A phenylalanine set in a helix was the most distinctive residue of this largely helical site on large ribosomal subunit protein uL22. The binder was a nanobody, numbered here sequentially along its chain, as is the target. Nothing was measured experimentally; all structures and binding effects were computational predictions.

Target sequence: MIQKNKNFATAKAKSIRVSPRKLNLVASFIRNMKVSEALVQLTFSPKRIAKIVKDCLQSAIANAENNLGLDIDRLIITKATVGKSVVMKRIMPRAKGRATRINKFFSNLYITVTEKEDN

Starting nanobody: EVQLVESGGGVVQPGGSLRLSCAASGFTFSEANMYWYRQAAGIERELIAAIFSSGTINYVDSVKGRFTISRDNSENTMYLQMNSLRAEDTGLYYCARVRIVMGSGRLIPKVVSWGQGTLVTVSS

Predicted complex (target, then binder):
């Protein structure tokens, strides 16, 4: 049976040591952009988080091109979602011998790129 | 042939204003992502503002609130309105066109066209 190849590709990055809120600011920013625009914006962004998002986007593009033969020039970011992964609780020493609990967030990032139809 | 021609530079006092223009030709301007860079003496060119074909605009933090980028697709011209100028804004200002190219096995953005630059001097 010959079947139509899907027109989208996904990549995920798990256990990212950034809060879901901070990561989602960047993920929401690129949502619904052309891949070419998003790559430029992420490359020239001064934020450390932008590199993480760019690397995940590069993986989604590679999946779309190498595994599915999709046209990179027609790719749009149709999903860029963030999930909460693990909250690691830590004890931080305070001045005067007291300890304070702190939370360390880990996040998951999911990026889907979809080939748009011209017709 | 692609051409980018900057204009509007000059000498201005701190707190003053200038408006830079970038006239473009040789490509479909309305579909291009356009950028302003600046270069201070002894420093590499730095991106300061971008305007995308989608209409999206980005600024670096050092100019946000003071500079305004815009474009006029009917005149193939990009603008940079610079207000509240400071001494550290002194430098050559370039407009640039960026495209995605394959480099070292990855897709990378690359400046494919530069203007000649227009000098902005902020001094008392």
């Amino acid at each position: 049976m010959i079947q139509k190849n899907k027109n989208f590709a996904t990549a995920k990055a798990k256990s990212i040591r950034v809060s879901p809120r901070k990561l989602n600011l960047v993920a929401s920013f690129i949502r619904n952009m052309k891949v070419s625009e998003a790559l430029v914006q992420l490359t020239f962004s001064p934020k450390r988080i932008a590199k993480i998002v760019k690397d995940c986007l590069q993986s989604a593009i590679a999946n779309a091109e190498n595994n599915l033969g999709l046209d990179i020039d027609r790719l749009i970011i149709t999903k860029a979602t963030v999930g909460k992964s693990v909250v690691m609780k830590r004890i931080m020493p305070r001045a005067k011998g007291r300890a304070t609990r702190i939370n360390k967030f880990f996040s998951n990032l999911y990026i889907t790129v979809t080939e748009k139809e011209d017709n | 042939e692609v051409q980018l021609v900057e204009s509007g530079g000059g000498v201005v006092q701190p707190g003053g204003s200038l408006r830079l223009s970038c006239a473009a030709s040789g490509f479909t301007f309305s579909e291009a992502n356009m950028y302003w860079y600046r270069q201070a003496a002894g420093i590499e060119r730095e991106l300061i503002a971008a305007i995308f074909s989608s209409g999206t605009i980005n600024y670096v933090d050092s100019v946000k609130g003071r500079f305004t980028i815009s474009r006029d697709n009917s005149e193939n011209t990009m603008y940079l309105q610079m207000n509240s100028l400071r001494a550290e804004d002194t430098g050559l200002y370039y407009c640039a066109r960026v495209r995605i190219v394959m480099g070292s096995g990855r897709l990378i953005p690359k400046v494919v066209s530069w203007g000649q630059g227009t000098l902005v001097t902020v001094s008392s």

The first step, Y35->F/T56->R in the nanobody, ranked better than the start and became the parent sequence. The starting design had no reliable placement on the target. Now F35 in CDR1 lay against target V40 and F44, while R56 in CDR2 rested on target M33 and formed a salt bridge with E37. Removing a hydroxyl beside nonpolar residues and placing a positive charge beside a glutamate both made chemical sense, but their effects were not separated.

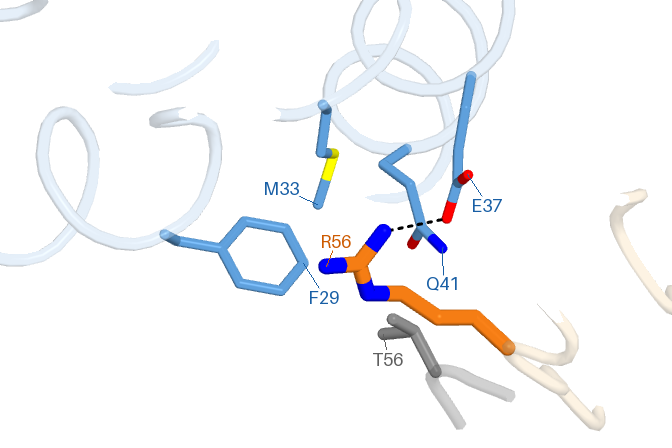
Binder T56->R with target F29, M33, E37 and Q41, showing the old side chain in gray, the new in orange and target residues in blue. Throughout, dashed lines are the polar contacts of just the one model drawn; only those that persist from model to model count as bonds in the text.

S53->Y/I100->T ranked lower than the parent sequence and was dropped. Binder S53 in CDR2 had only grazed target K34, whereas I100 in CDR3 had leaned on target S36 and L39. The variant could not be placed with confidence, leaving it unclear which mutation was responsible.

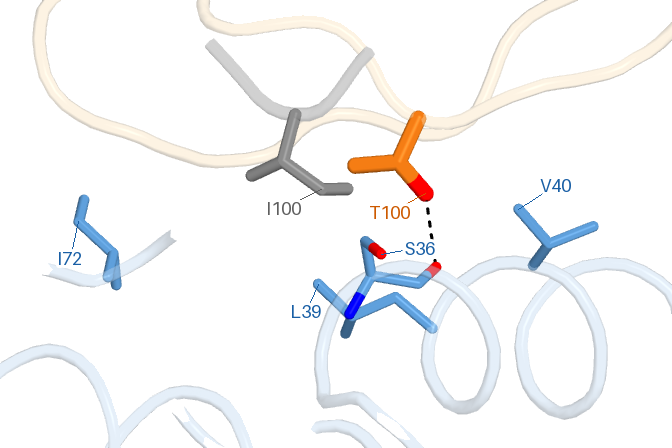
Binder I100->T beside target S36, L39, V40 and I72.

F52->N/P109->V was predicted to impair binding severely. In the parent sequence, the ring of F52 in CDR2 covered target E37, V40 and Q41, and P109 in CDR3 also met V40. No dependable pose remained. A small polar amide was probably a poor substitute for that ring, although losing proline could also have loosened CDR3.

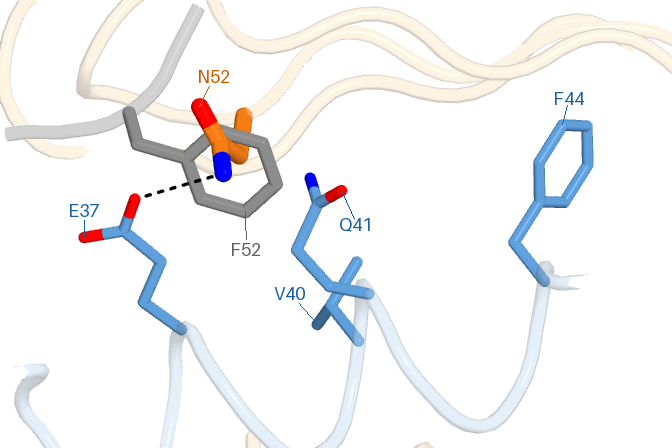
Binder F52->N against target E37, V40, Q41 and F44.

With F35->Y/F52->L, the design ranked worse. Binder F35 had contacted target V40 and F44, next to the patch under binder F52, and the variant's placement was uncertain. The restored hydroxyl may have been unwelcome among nonpolar groups, or leucine, though hydrophobic, may have lacked the flat face needed at position 52.

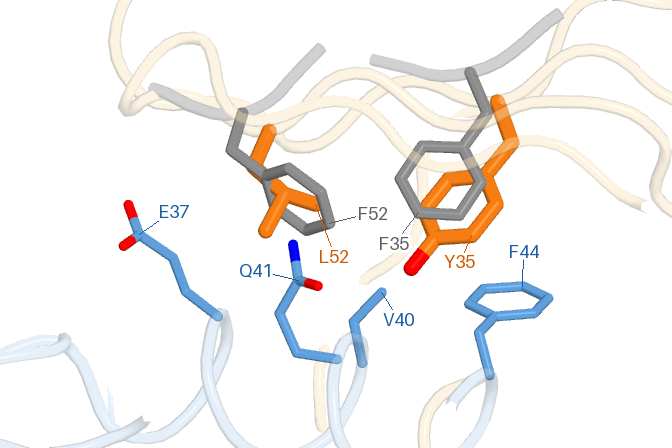
Binder F35->Y/F52->L with target E37, V40, Q41 and F44.

The step S53->Q/R99->Y was expected to hurt binding considerably. Binder S53 had only brushed target K34, as R99 in CDR3 had target D73, yet the variant lacked a credible pose. Such marginal contacts did not explain so large a drop.

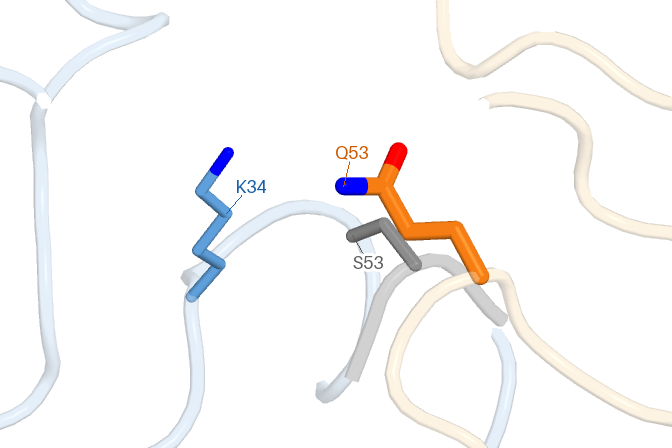
Binder S53->Q near target K34.

I100->F/L107->I, both in CDR3, ranked lower. Binder I100 had sat on target S36 and L39, while binder L107 had nestled against target I61 and I72 and made a backbone hydrogen bond to Q58. No reliable model of the new contacts emerged. Isoleucine branches closer to the backbone than leucine and might have disturbed that fit, but this step did not isolate either mutation.

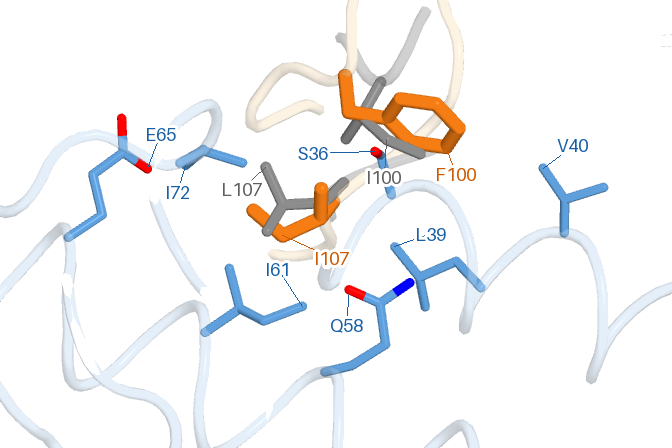
Binder I100->F/L107->I among target S36, L39, V40, Q58, I61, E65 and I72.

For F52->Y/R56->L, the prediction was greatly impaired binding. Both original CDR2 residues had touched target E37, and the variant had no convincing pose. Leucine could not reproduce the arginine's salt bridge, and tyrosine added a hydroxyl to a ring lying against the target helix. Either could have contributed.

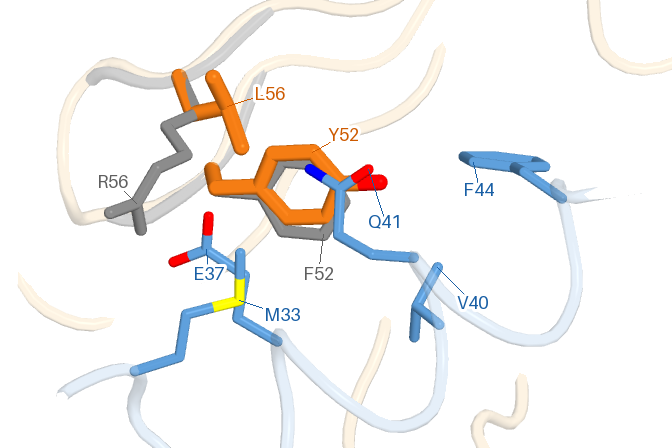
Binder F52->Y/R56->L, overlaid on the parent sequence's pose, with target M33, E37, V40, Q41 and F44.

N58->D/I100->N ranked about level with the parent sequence, which was retained. N58 in CDR2 had hydrogen-bonded to target Q41 and touched F44, whereas aspartate held no steady contact. Binder N100 gave up target L39 but stayed against S36 and hydrogen-bonded to its backbone. Elsewhere, binder V98 gained target V40 and F44, binder P109 gained target L39, and binder L107 lost target I61. The gains and losses apparently offset each other.

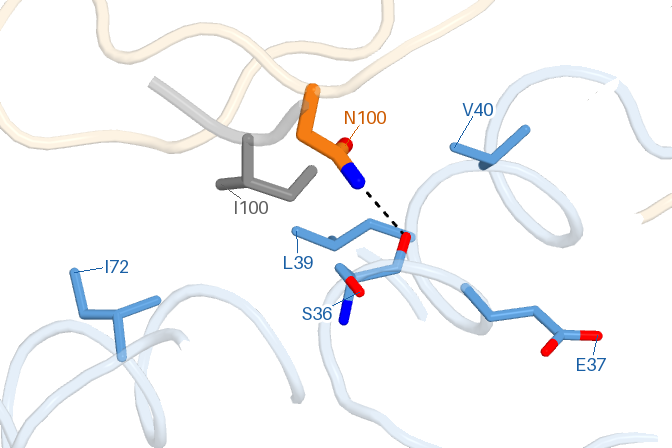
Binder I100->N beside target S36, E37, L39, V40 and I72.

F52->N/N58->G ranked far worse. It removed both the binder ring over target E37, V40 and Q41 and the side chain that had reached target Q41 and F44, and no trustworthy placement was found. Asparagine at position 52 had now featured in two large drops, casting suspicion on it without isolating it.

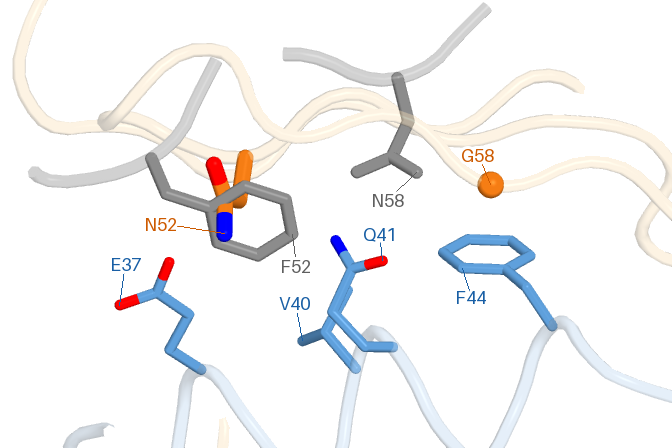
Binder F52->N/N58->G facing target E37, V40, Q41 and F44.

The CDR3 pair R99->Y/I100->R was expected to hurt binding badly. Binder R99 had made only glancing contact with target D73, while binder I100 had met target S36 and L39. The variant's pose was unresolved. A long, charged arginine may have fitted that partly nonpolar patch poorly, though R99->Y had also been part of an earlier steep decline.

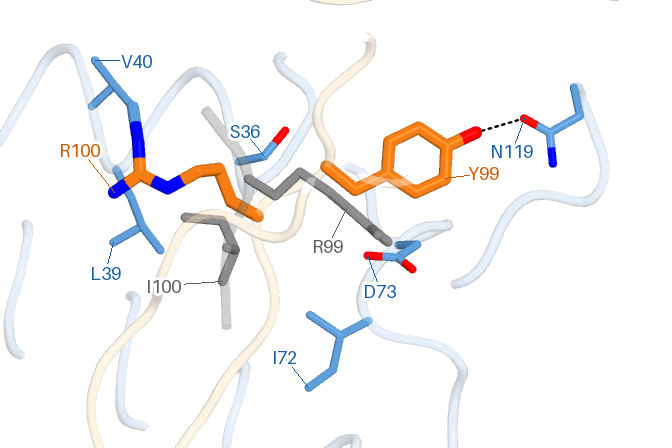
Binder R99->Y/I100->R with target S36, L39, V40, I72, D73 and N119.

F52->Y/S54->G ranked below the parent sequence. S54 in CDR2 had hydrogen-bonded to target E37, the glutamate also contacted by binder F52 and R56, and the variant could not be positioned reliably. Losing the serine hydroxyl or adding one to the ring could each have upset the arrangement around that charge.

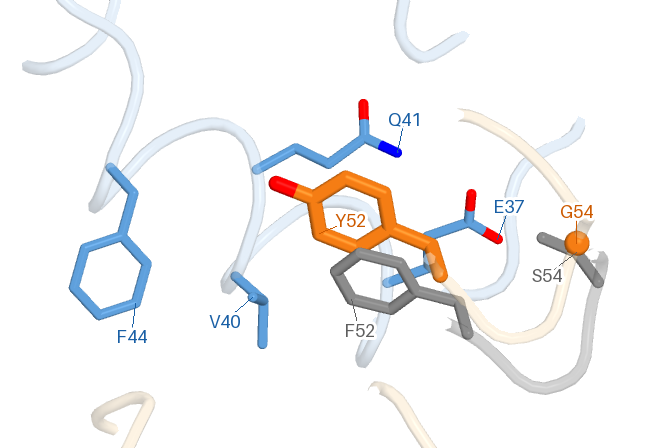
Binder F52->Y/S54->G around target E37, V40, Q41 and F44.

R56->M/L107->K was predicted to impair binding sharply. Methionine had no charge to sustain the salt bridge between binder R56 and target E37, while lysine brought a charge to where binder L107 had met target I61 and I72. Both mismatches were plausible causes, but there was no firm pose in which to examine them.

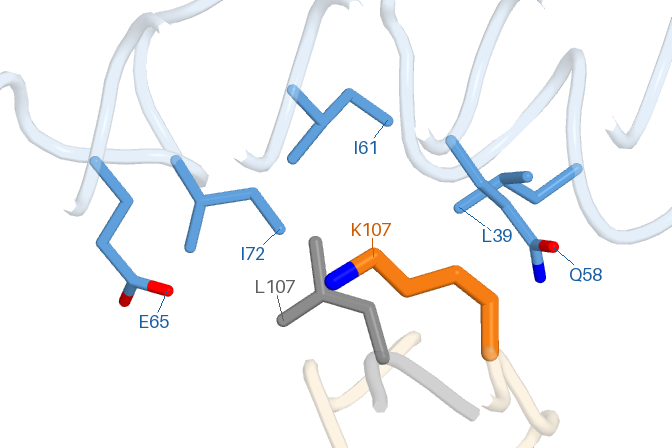
Binder L107->K among target L39, Q58, I61, E65 and I72.

I57->T/I100->F ranked far higher and was carried forward as the parent sequence. I57 in CDR2 had made no lasting contact, but T57 formed a backbone hydrogen bond to target Q41. Binder F100 lay on target S36 and V40, where isoleucine had met S36 and L39. Binder F52, N58 and V60 gained contact with target S36, V40 and F44, respectively, while binder F35 left target F44 and binder P109 left target V40.

The interface seemed to have resettled around the helix, and neither mutation could take sole credit. Since phenylalanine was accommodated here, the earlier decline with I100->F/L107->I may have reflected the change at 107 or the absence of T57.

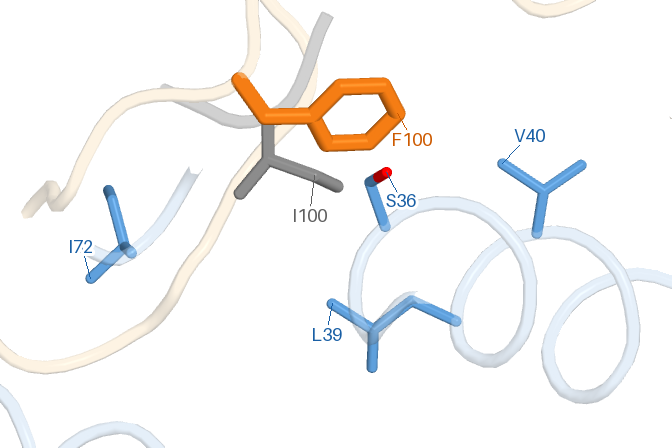
Binder I100->F beside target S36, L39, V40 and I72.

N58->G on its own was expected to help binding, and it joined the parent sequence. Binder N58 had touched target V40, Q41 and F44 and hydrogen-bonded to Q41, whereas glycine only skimmed Q41 and F44. Binder A50 now reached target F44 and binder L107 reached target S36, although binder F52 lost target S36 and binder M102 lost target A62. Removing the side chain perhaps let target F44 settle closer to CDR2, outweighing the lost hydrogen bond. This also pointed to position 52 as the problem in F52->N/N58->G, albeit in a different background.

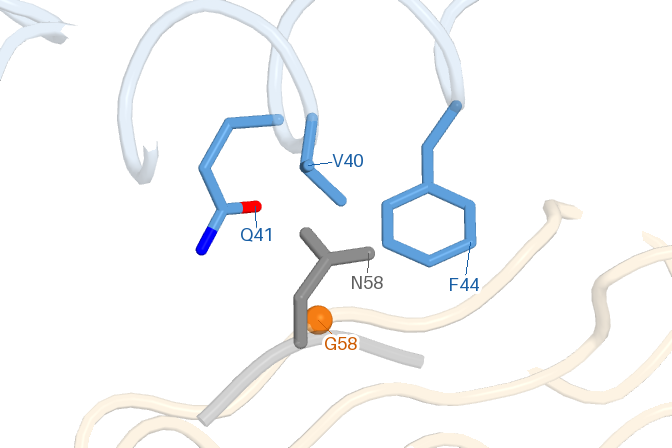
Binder N58->G facing target V40, Q41 and F44.

F52->K/R56->W ranked much lower and was discarded. Binder F52 had covered target E37 and V40, and binder R56 had rested on target M33 while pairing with E37. The variant had no dependable pose. A positive charge at position 52 apparently could not make up for losing the phenyl ring and the arginine together.

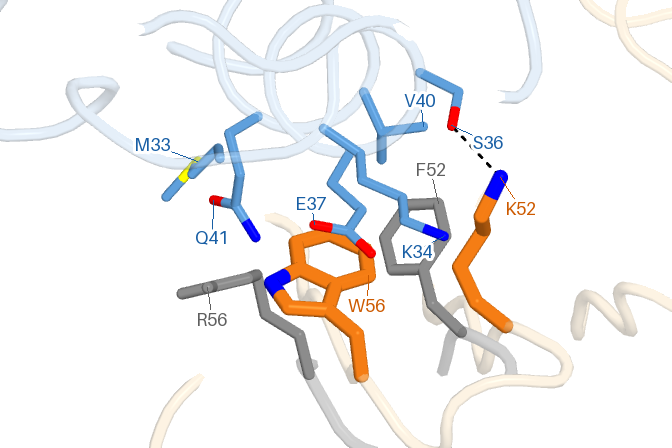
Binder F52->K/R56->W with target M33, K34, S36, E37, V40 and Q41.

The best design overall carried Y35->F/T56->R/I57->T/N58->G/I100->F. It ranked far better than the start, and its interface was predicted with confidence.

Final nanobody: EVQLVESGGGVVQPGGSLRLSCAASGFTFSEANMFWYRQAAGIERELIAAIFSSGRTGYVDSVKGRFTISRDNSENTMYLQMNSLRAEDTGLYYCARVRFVMGSGRLIPKVVSWGQGTLVTVSS

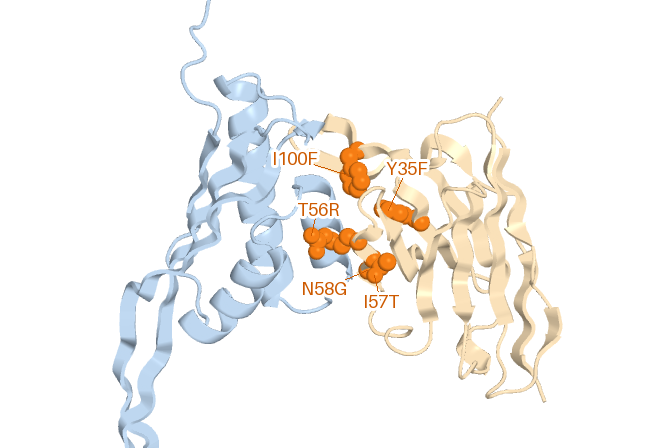
The whole final complex, with the target pale blue, the binder pale orange and side chains that differ from the start as orange spheres.

The predictions favored nonpolar cover for the target helix bearing V40 and F44. Binder F35, F52 and F100 gathered around V40, while binder A50 and framework residues L47 and V60 met F44, with glycine preferred to asparagine at nearby position 58. Polar partners completed this side: binder R56 and S54 engaged target E37, and binder T57 made a backbone hydrogen bond to target Q41. In CDR3, the favored design kept hydrophobic M102 and L107 against target I61 and I72, the backbone hydrogen bond from L107 to target Q58, and a salt bridge from R106 to target D55, although M102 and R106 were never varied.

The predictions argued against replacing binder F52, even with tyrosine or leucine, removing the positive charge at 56, or exchanging L107 for isoleucine or lysine. Larger residues at 53 and tyrosine at 99 also appeared only in lower-ranked designs. All of these cautions came from paired mutations, so the most consistently supported choice was to keep phenylalanine at 52 and arginine at 56 beside target E37.